# Fitting a minibinder to a Flavobacterium oxidoreductase

How can a small helical protein cover a surface of oily and aromatic side chains while accommodating the hydroxyls and charges scattered among them? That is the problem posed by this site on an SDR family NAD(P)-dependent oxidoreductase from Flavobacterium sp. All structures and binding effects here are model predictions, not experimental findings.

Target sequence, possibly a single domain: MKEVAIIAGASGGIGYEIALLFAQKKIDILIVAKSKRKLEKIKSAIEQQYNITVFCVATDLATSDGFVDINNYVISNKLSVNYLVNNAGFGDYGFFTERTMEKYSEILGLKITSLTELTYYYAKQIIKNGKGRIVNIASNAGIQFFKLQVFVYATK

Starting minibinder: DVDVDFDIDFSKDAQPLPAILEIIFQIFLKFIIELLAMKNEKEIAKKFSKFQKKLLENLKKLNLKPEEKEFIIKNIKKMMKKLKKIVKKFS

The predicted pose of the binder on its target:
Amino acid sequence: MKEVAIIAGASGGIGYEIALLFAQKKIDILIVAKSKRKLEKIKSAIEQQYNITVFCVATDLATSDGFVDINNYVISNKLSVNYLVNNAGFGDYGFFTERTMEKYSEILGLKITSLTELTYYYAKQIIKNGKGRIVNIASNAGIQFFKLQVFVYATK
Amino acid sequence: DVDVDFDIDFSKDAQPLPAILEIIFQIFLKFIIELLAMKNEKEIAKKFSKFQKKLLENLKKLNLKPEEKEFIIKNIKKMMKKLKKIVKKFS
């Protein structure tokens, strides 16, 4: 099975920089974002510069399908998940005032649900594999009063 | 092996609703990692109860319209129930 790092929220910013760090370490990556077009651009750019494979899953973590789409891809492609980076912030929706309170609450709930599913499912497998890390990035450029925190879960 | 701090000041004036929701999202990211350190269902249940109590107390302090505040609190309670089910399913 191919070892991979899953990077949720990889389409730009911190997520893209984290993808580059894994590529530099010659670790294959599974990048996840809404836009298939952006994912394919990132795949091409990284694979041209680094000798790794970039896998892509285009899904919206703010839907009930997010975790299932990722996990189905992992199983179908016989990938072994040793790293999980959660960088899909809520901020993608927070500055667009066209949306109702109801819609914002729905997006919040679905995103938290998807991240909980990803974290708990792959943490159990990472522990069973005996190596790897889960990294949750708590960052948004619009939140100036709260510090960036990186939460790391690592096996022995 | 990460020490996470639930120290977010909700009393800050003039916070727009989207910024408040992003803060809530980040609090849950931290909470999810903390749950991974829990060893059994009893510890997980205690962690959920403590987290929900503290979060709801802090949400009542928000500088938001009362209807917005009540809406957020209602949805947080629904989400906590859903997260308990997810954690149980994958534990």

The binder meets the target mainly through its helices 1 and 3. Each round makes substitutions in the current lead, the best design so far, and is judged against it.

## Around target Y104 and the nearby strands

Q: In round 1, is F71Y predicted to bind more strongly or more weakly than the starting design?

A: Neither, it is about on par. Both rings on helix 3 lie against target M101, E102 and S105, and the added hydroxyl finds no hydrogen bond partner. F71 stays.

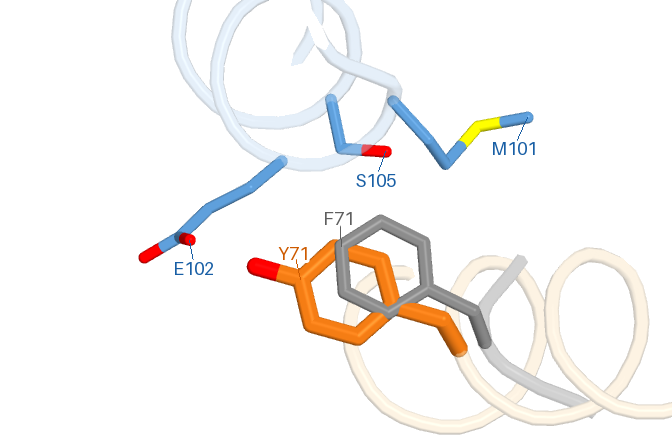
F71Y beside target M101, E102 and S105, with the old side chain gray, the new one orange and target residues blue. The close-ups each come from a single predicted structure, whose polar contacts are dashed; the discussion ignores those that don't recur across predictions.

Q: Is the round 2 variant, L21A with I33V, predicted to be worse at binding?

A: Yes, far worse, and it is discarded. On helix 1, L21 touches target F90 and Y104, while I33 touches target I134, N136 and F151. With both shortened, the binder cannot be placed reliably. Lost hydrophobic contact is a plausible cause, but neither substitution can be blamed alone.

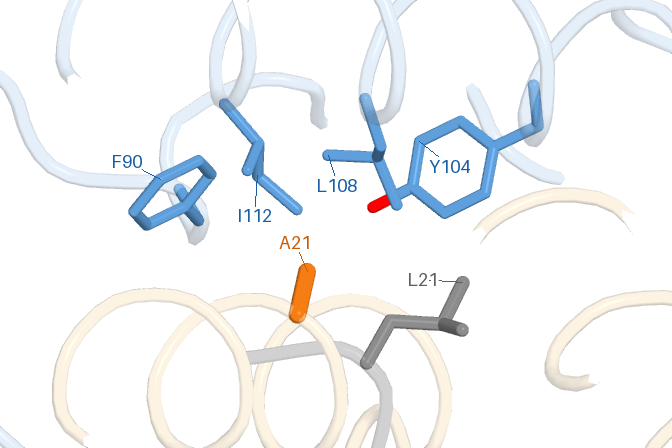
L21A with target F90, Y104, L108 and I112.

Q: Would dropping L21N, from round 3, mean missing a better predicted binder?

A: No, it fares about the same. Asparagine still reaches target F90 and Y104, though binder E22 loses a hydrogen bond to the target G91 backbone. Position 21 apparently tolerates a polar group of roughly leucine's size. L21 stays.

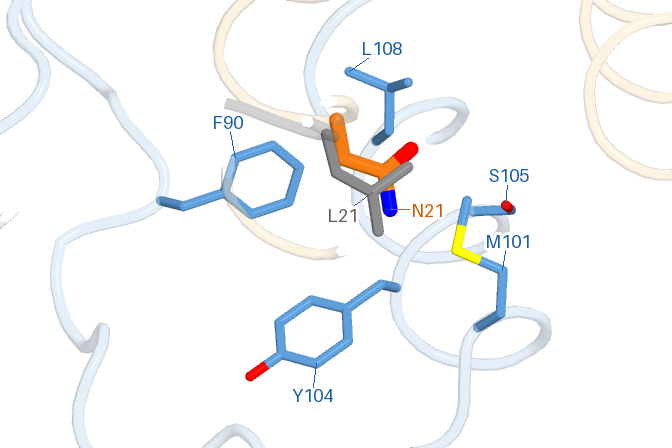
L21N among target F90, M101, Y104, S105 and L108.

## The patch around target Y120

Q: Is L36A, in round 4, a predicted gain, loss or neutral change?

A: A gain, and it becomes the current lead. Leucine on helix 1 contacts target T119, Y120, A123 and Y153, whereas alanine sits against target Y120, A123 and K124. The binder shifts, bringing its I32 onto target Y120 and its L17 onto target Y104. The smaller side chain may let the helix settle more favorably.

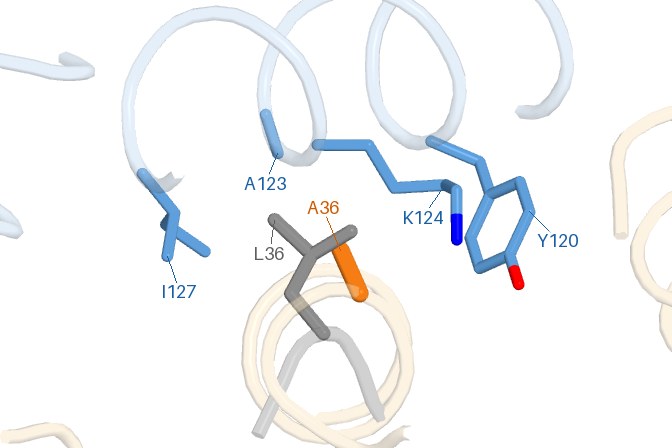
L36A near target Y120, A123, K124 and I127, with the old binder laid onto the new pose.

Q: Is round 5's V87I a stronger or weaker binder in the model?

A: Neither. Valine and isoleucine on helix 3 both rest on target Y120, and the extra carbon reaches no new partner. V87 stays.

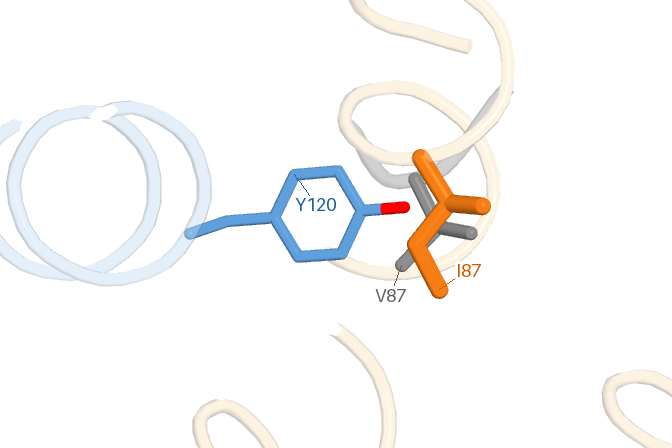
V87I beside target Y120.

Q: Does I86V, in round 6, worsen predicted binding?

A: No, it improves it and is carried forward. Valine keeps isoleucine's contacts with target T116, E117 and Y120. Nearby, binder K82 trades a hydrogen bond to target T113 for contact with target I112 and T116, and binder L83 also reaches that threonine. Less bulk probably lets helix 3 fit more snugly.

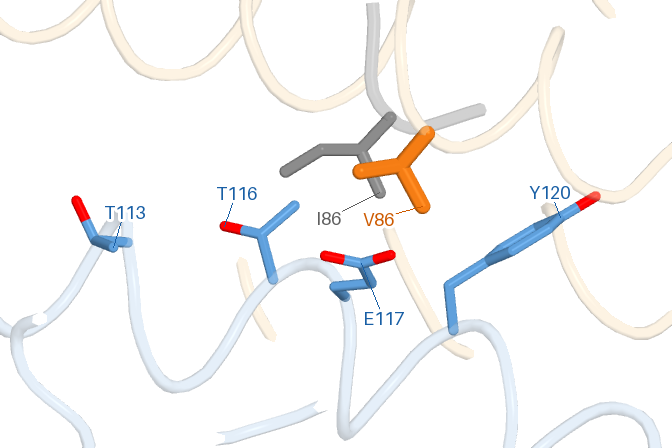
I86V with target T113, T116, E117 and Y120.

Q: Would skipping round 7's I33W with A36I forfeit a predicted improvement?

A: No, computed binding falls sharply, so the pair is dropped. Tryptophan adds target T119 and N136 to isoleucine's partners, target I134 and Y153. I36 adds contact with target I127 and a backbone hydrogen bond with target K124. Yet the binder moves, and its Q26, F28 and F71 each lose an interaction. The combined bulk may disturb the fit along both helices.

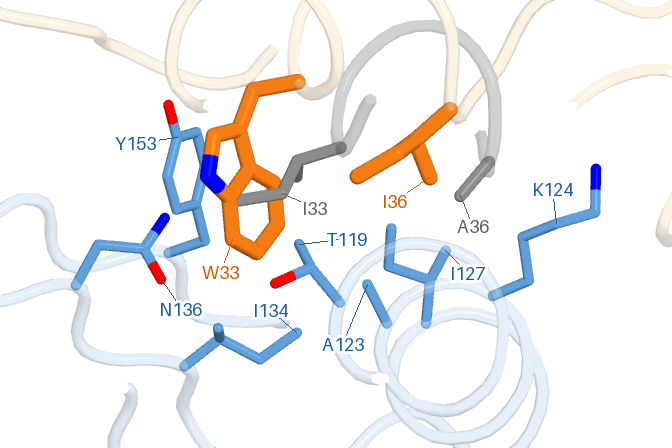
I33W and A36I among target T119, A123, K124, I134 and Y153.

## Along helix 1 and across to helix 3

Q: Does Q26A, in round 8, count as a predicted gain, loss or neutral change?

A: Neutral. Glutamine hydrogen bonds to the target I137 backbone and touches target A138 and F151, while alanine only grazes target A88. The hydrogen bond seems dispensable, or is offset by new contacts such as binder L21 with target F90. Q26 stays.

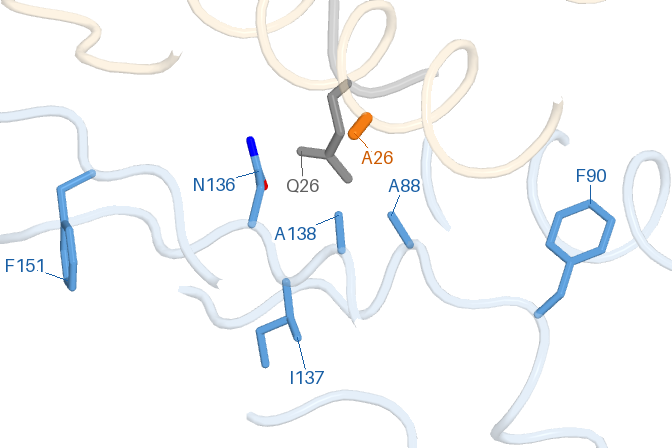
Q26A near target A88, I137, A138 and F151.

Q: In round 9, does A37K with V86K strengthen or weaken predicted binding?

A: It weakens it greatly and is set aside. Position 37 only brushes target I127 either way. K86 forms a salt bridge with target E117 but gives up valine's contacts with target T116 and Y120, and binder K89 loses its own bridge to that glutamate. Trading packing for a redundant charge is the likelier cause, though neither substitution is tested alone.

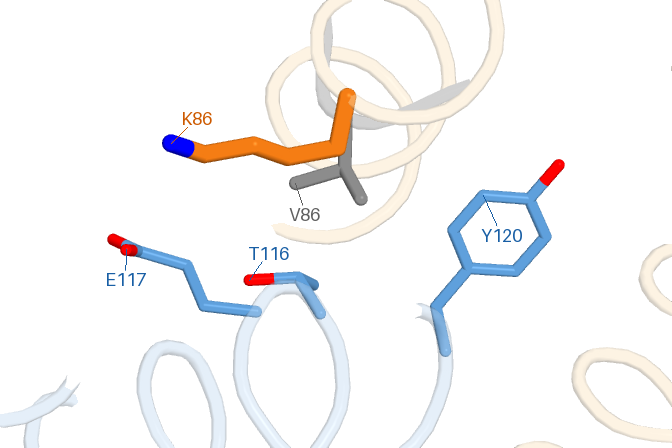
V86K beside target T116, E117 and Y120.

Q: Is P18L with E22K, in round 10, modelled as worse at binding?

A: Yes, so neither is kept. On helix 1, proline touches target F96 and Y104, but leucine retains only the tyrosine. E22 forms a salt bridge with target K111, which a positively charged lysine cannot do, and contact with target A138 also goes. Either substitution could account for the decline.

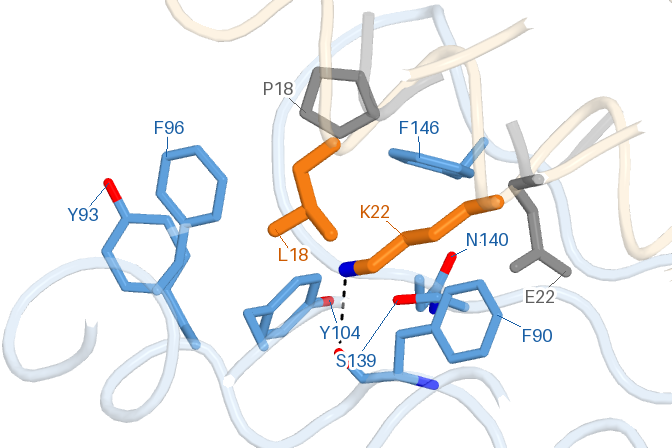
E22K and P18L near target F90, F96, Y104 and S139.

Q: Would leaving out I33A, from round 11, mean missing a better predicted binder?

A: No, it is expected to bind less well. Isoleucine reaches target I134 and Y153, whereas alanine makes only faint contact with target T119 and A123. This single substitution suggests that position 33 needs enough hydrophobic bulk to reach the target's strands. I33 stays.

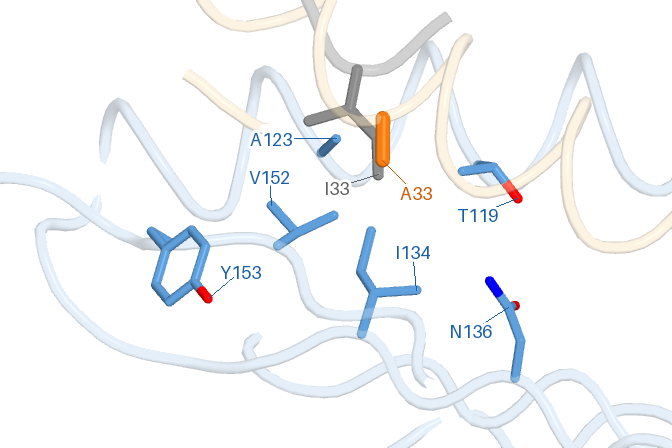
I33A with target T119, A123, I134 and Y153.

Q: How should round 12's I32V be labelled for predicted binding: gain, loss or neutral?

A: Neutral. Valine loses target T116 but keeps target T119 and Y120, which appears to be enough. I32 stays.

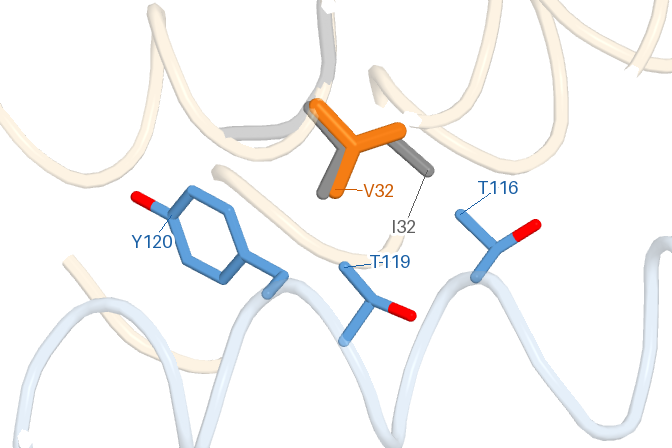
I32V against target T116, T119 and Y120.

Q: Is round 13's L17F with F28Y computed to be a stronger or weaker binder?

A: Stronger, and both join the current lead. F17 offers a broad aromatic face to leucine's former partners, target M101 and Y104. Y28 keeps phenylalanine's contact with target T116 and adds a hydrogen bond to it. Both make chemical sense, but their contributions cannot be separated.

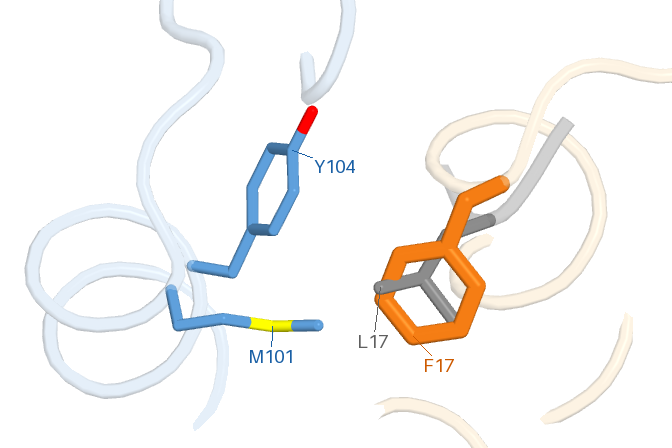
L17F beside target M101 and Y104.

## The binder's loops and helix 3

Q: In round 14, does A14E make predicted binding worse?

A: No, it is equivalent. Neither side chain at this loop position keeps in contact with the target, so the new charge has no evident partner. A14 stays.

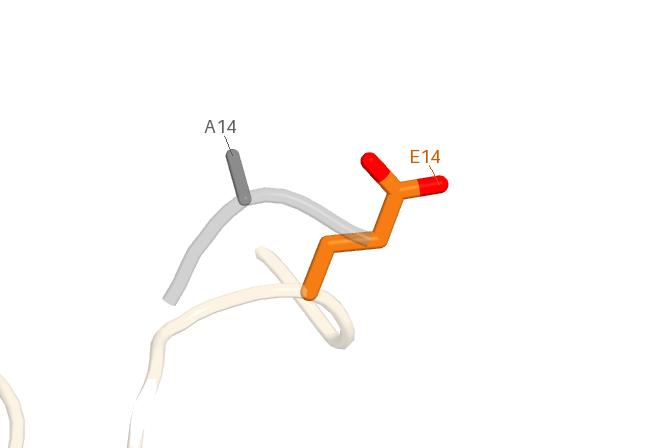
A14E, with the old binder laid onto the new pose and no target residue close enough to draw.

Q: Would passing over F10P, from round 15, sacrifice a predicted gain?

A: No, the result is about the same. Neither loop residue engages the target consistently. Binder E22 loses its salt bridge to target K111 but gains contact with target F90, so that bridge may not be essential. F10 stays.

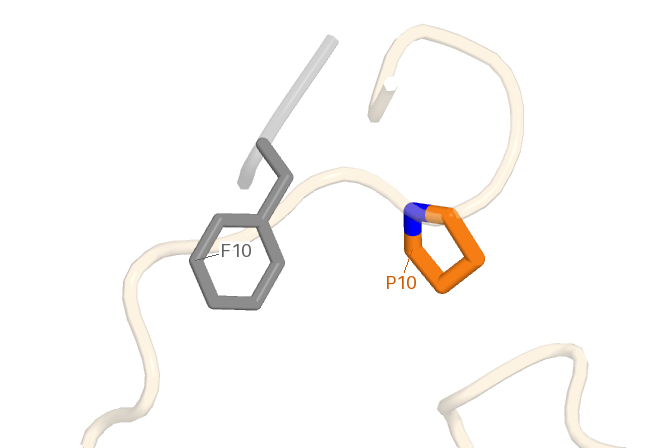
F10P, with the old binder laid onto the new pose and no target residue within drawing range.

Q: Is S91N, in round 16, a gain, a loss or neutral for modelled binding?

A: Neutral. At the binder's tail, serine skims target Y120 and asparagine also skims target K124, probably too lightly to matter. S91 stays.

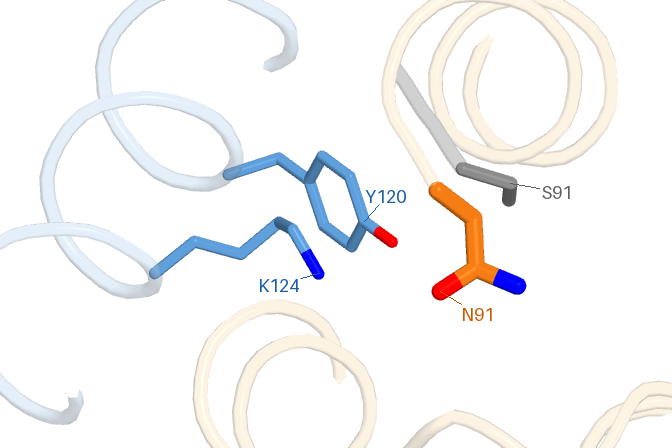
S91N near target Y120 and K124.

Q: Does round 17's F71M give stronger or weaker predicted binding?

A: Neither. Flexible methionine covers the same target M101, Y104 and S105 as phenylalanine, suggesting that an aromatic ring is optional here. F71 stays.

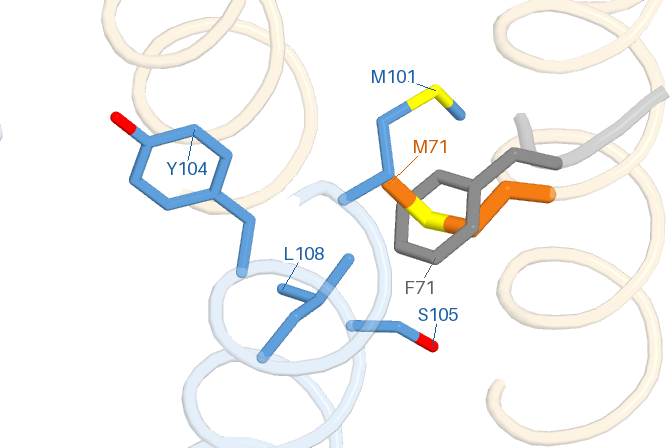
F71M among target M101, Y104, S105 and L108.

## What this target wants

The best design comes from round 13 and carries L17F, F28Y, L36A and I86V. It is predicted to bind far better than the start, with a confidently modelled interface.

Final sequence: DVDVDFDIDFSKDAQPFPAILEIIFQIYLKFIIELAAMKNEKEIAKKFSKFQKKLLENLKKLNLKPEEKEFIIKNIKKMMKKLKKVVKKFS

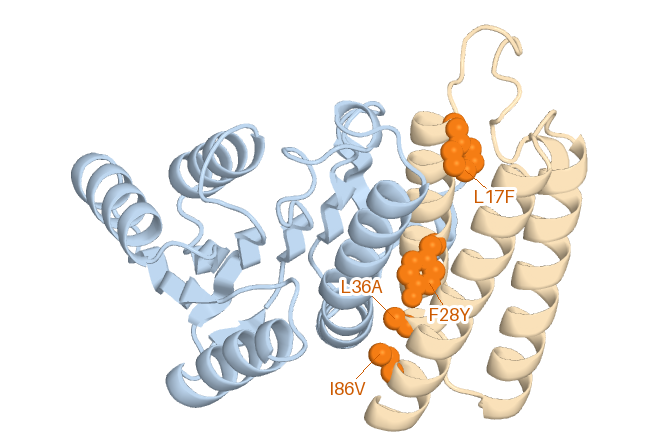
The final complex, with the target pale blue, the binder pale orange and side chains that differ from the start as orange spheres.

The predictions favor a largely hydrophobic face across two helices. Binder F17, P18, L21 and F71 surround target Y104, while binder F25 and M79 cover target L108 and I112. Binder F90 lies against target F67, Y120 and Y121. Of these, F25, M79 and F90 are never varied, so their preferences are untested.

Size matters most around target Y120 and I134. The models favor alanine at binder position 36, compact valine at 86 and a medium hydrophobe such as isoleucine at 33. They also favor pairing phenylalanine at 17 with tyrosine at 28, which hydrogen bonds to target T116. Binder E22 and K89 complement the charges of target K111 and E117.

Binder positions 21, 26, 32, 71 and 87 and the tested loop sites show some latitude. The predictions argue against cutting 33 down to alanine, shrinking 21 and 33 together, enlarging 33 and 36 together, placing lysines at both 37 and 86, or combining leucine at 18 with a charge reversal at 22.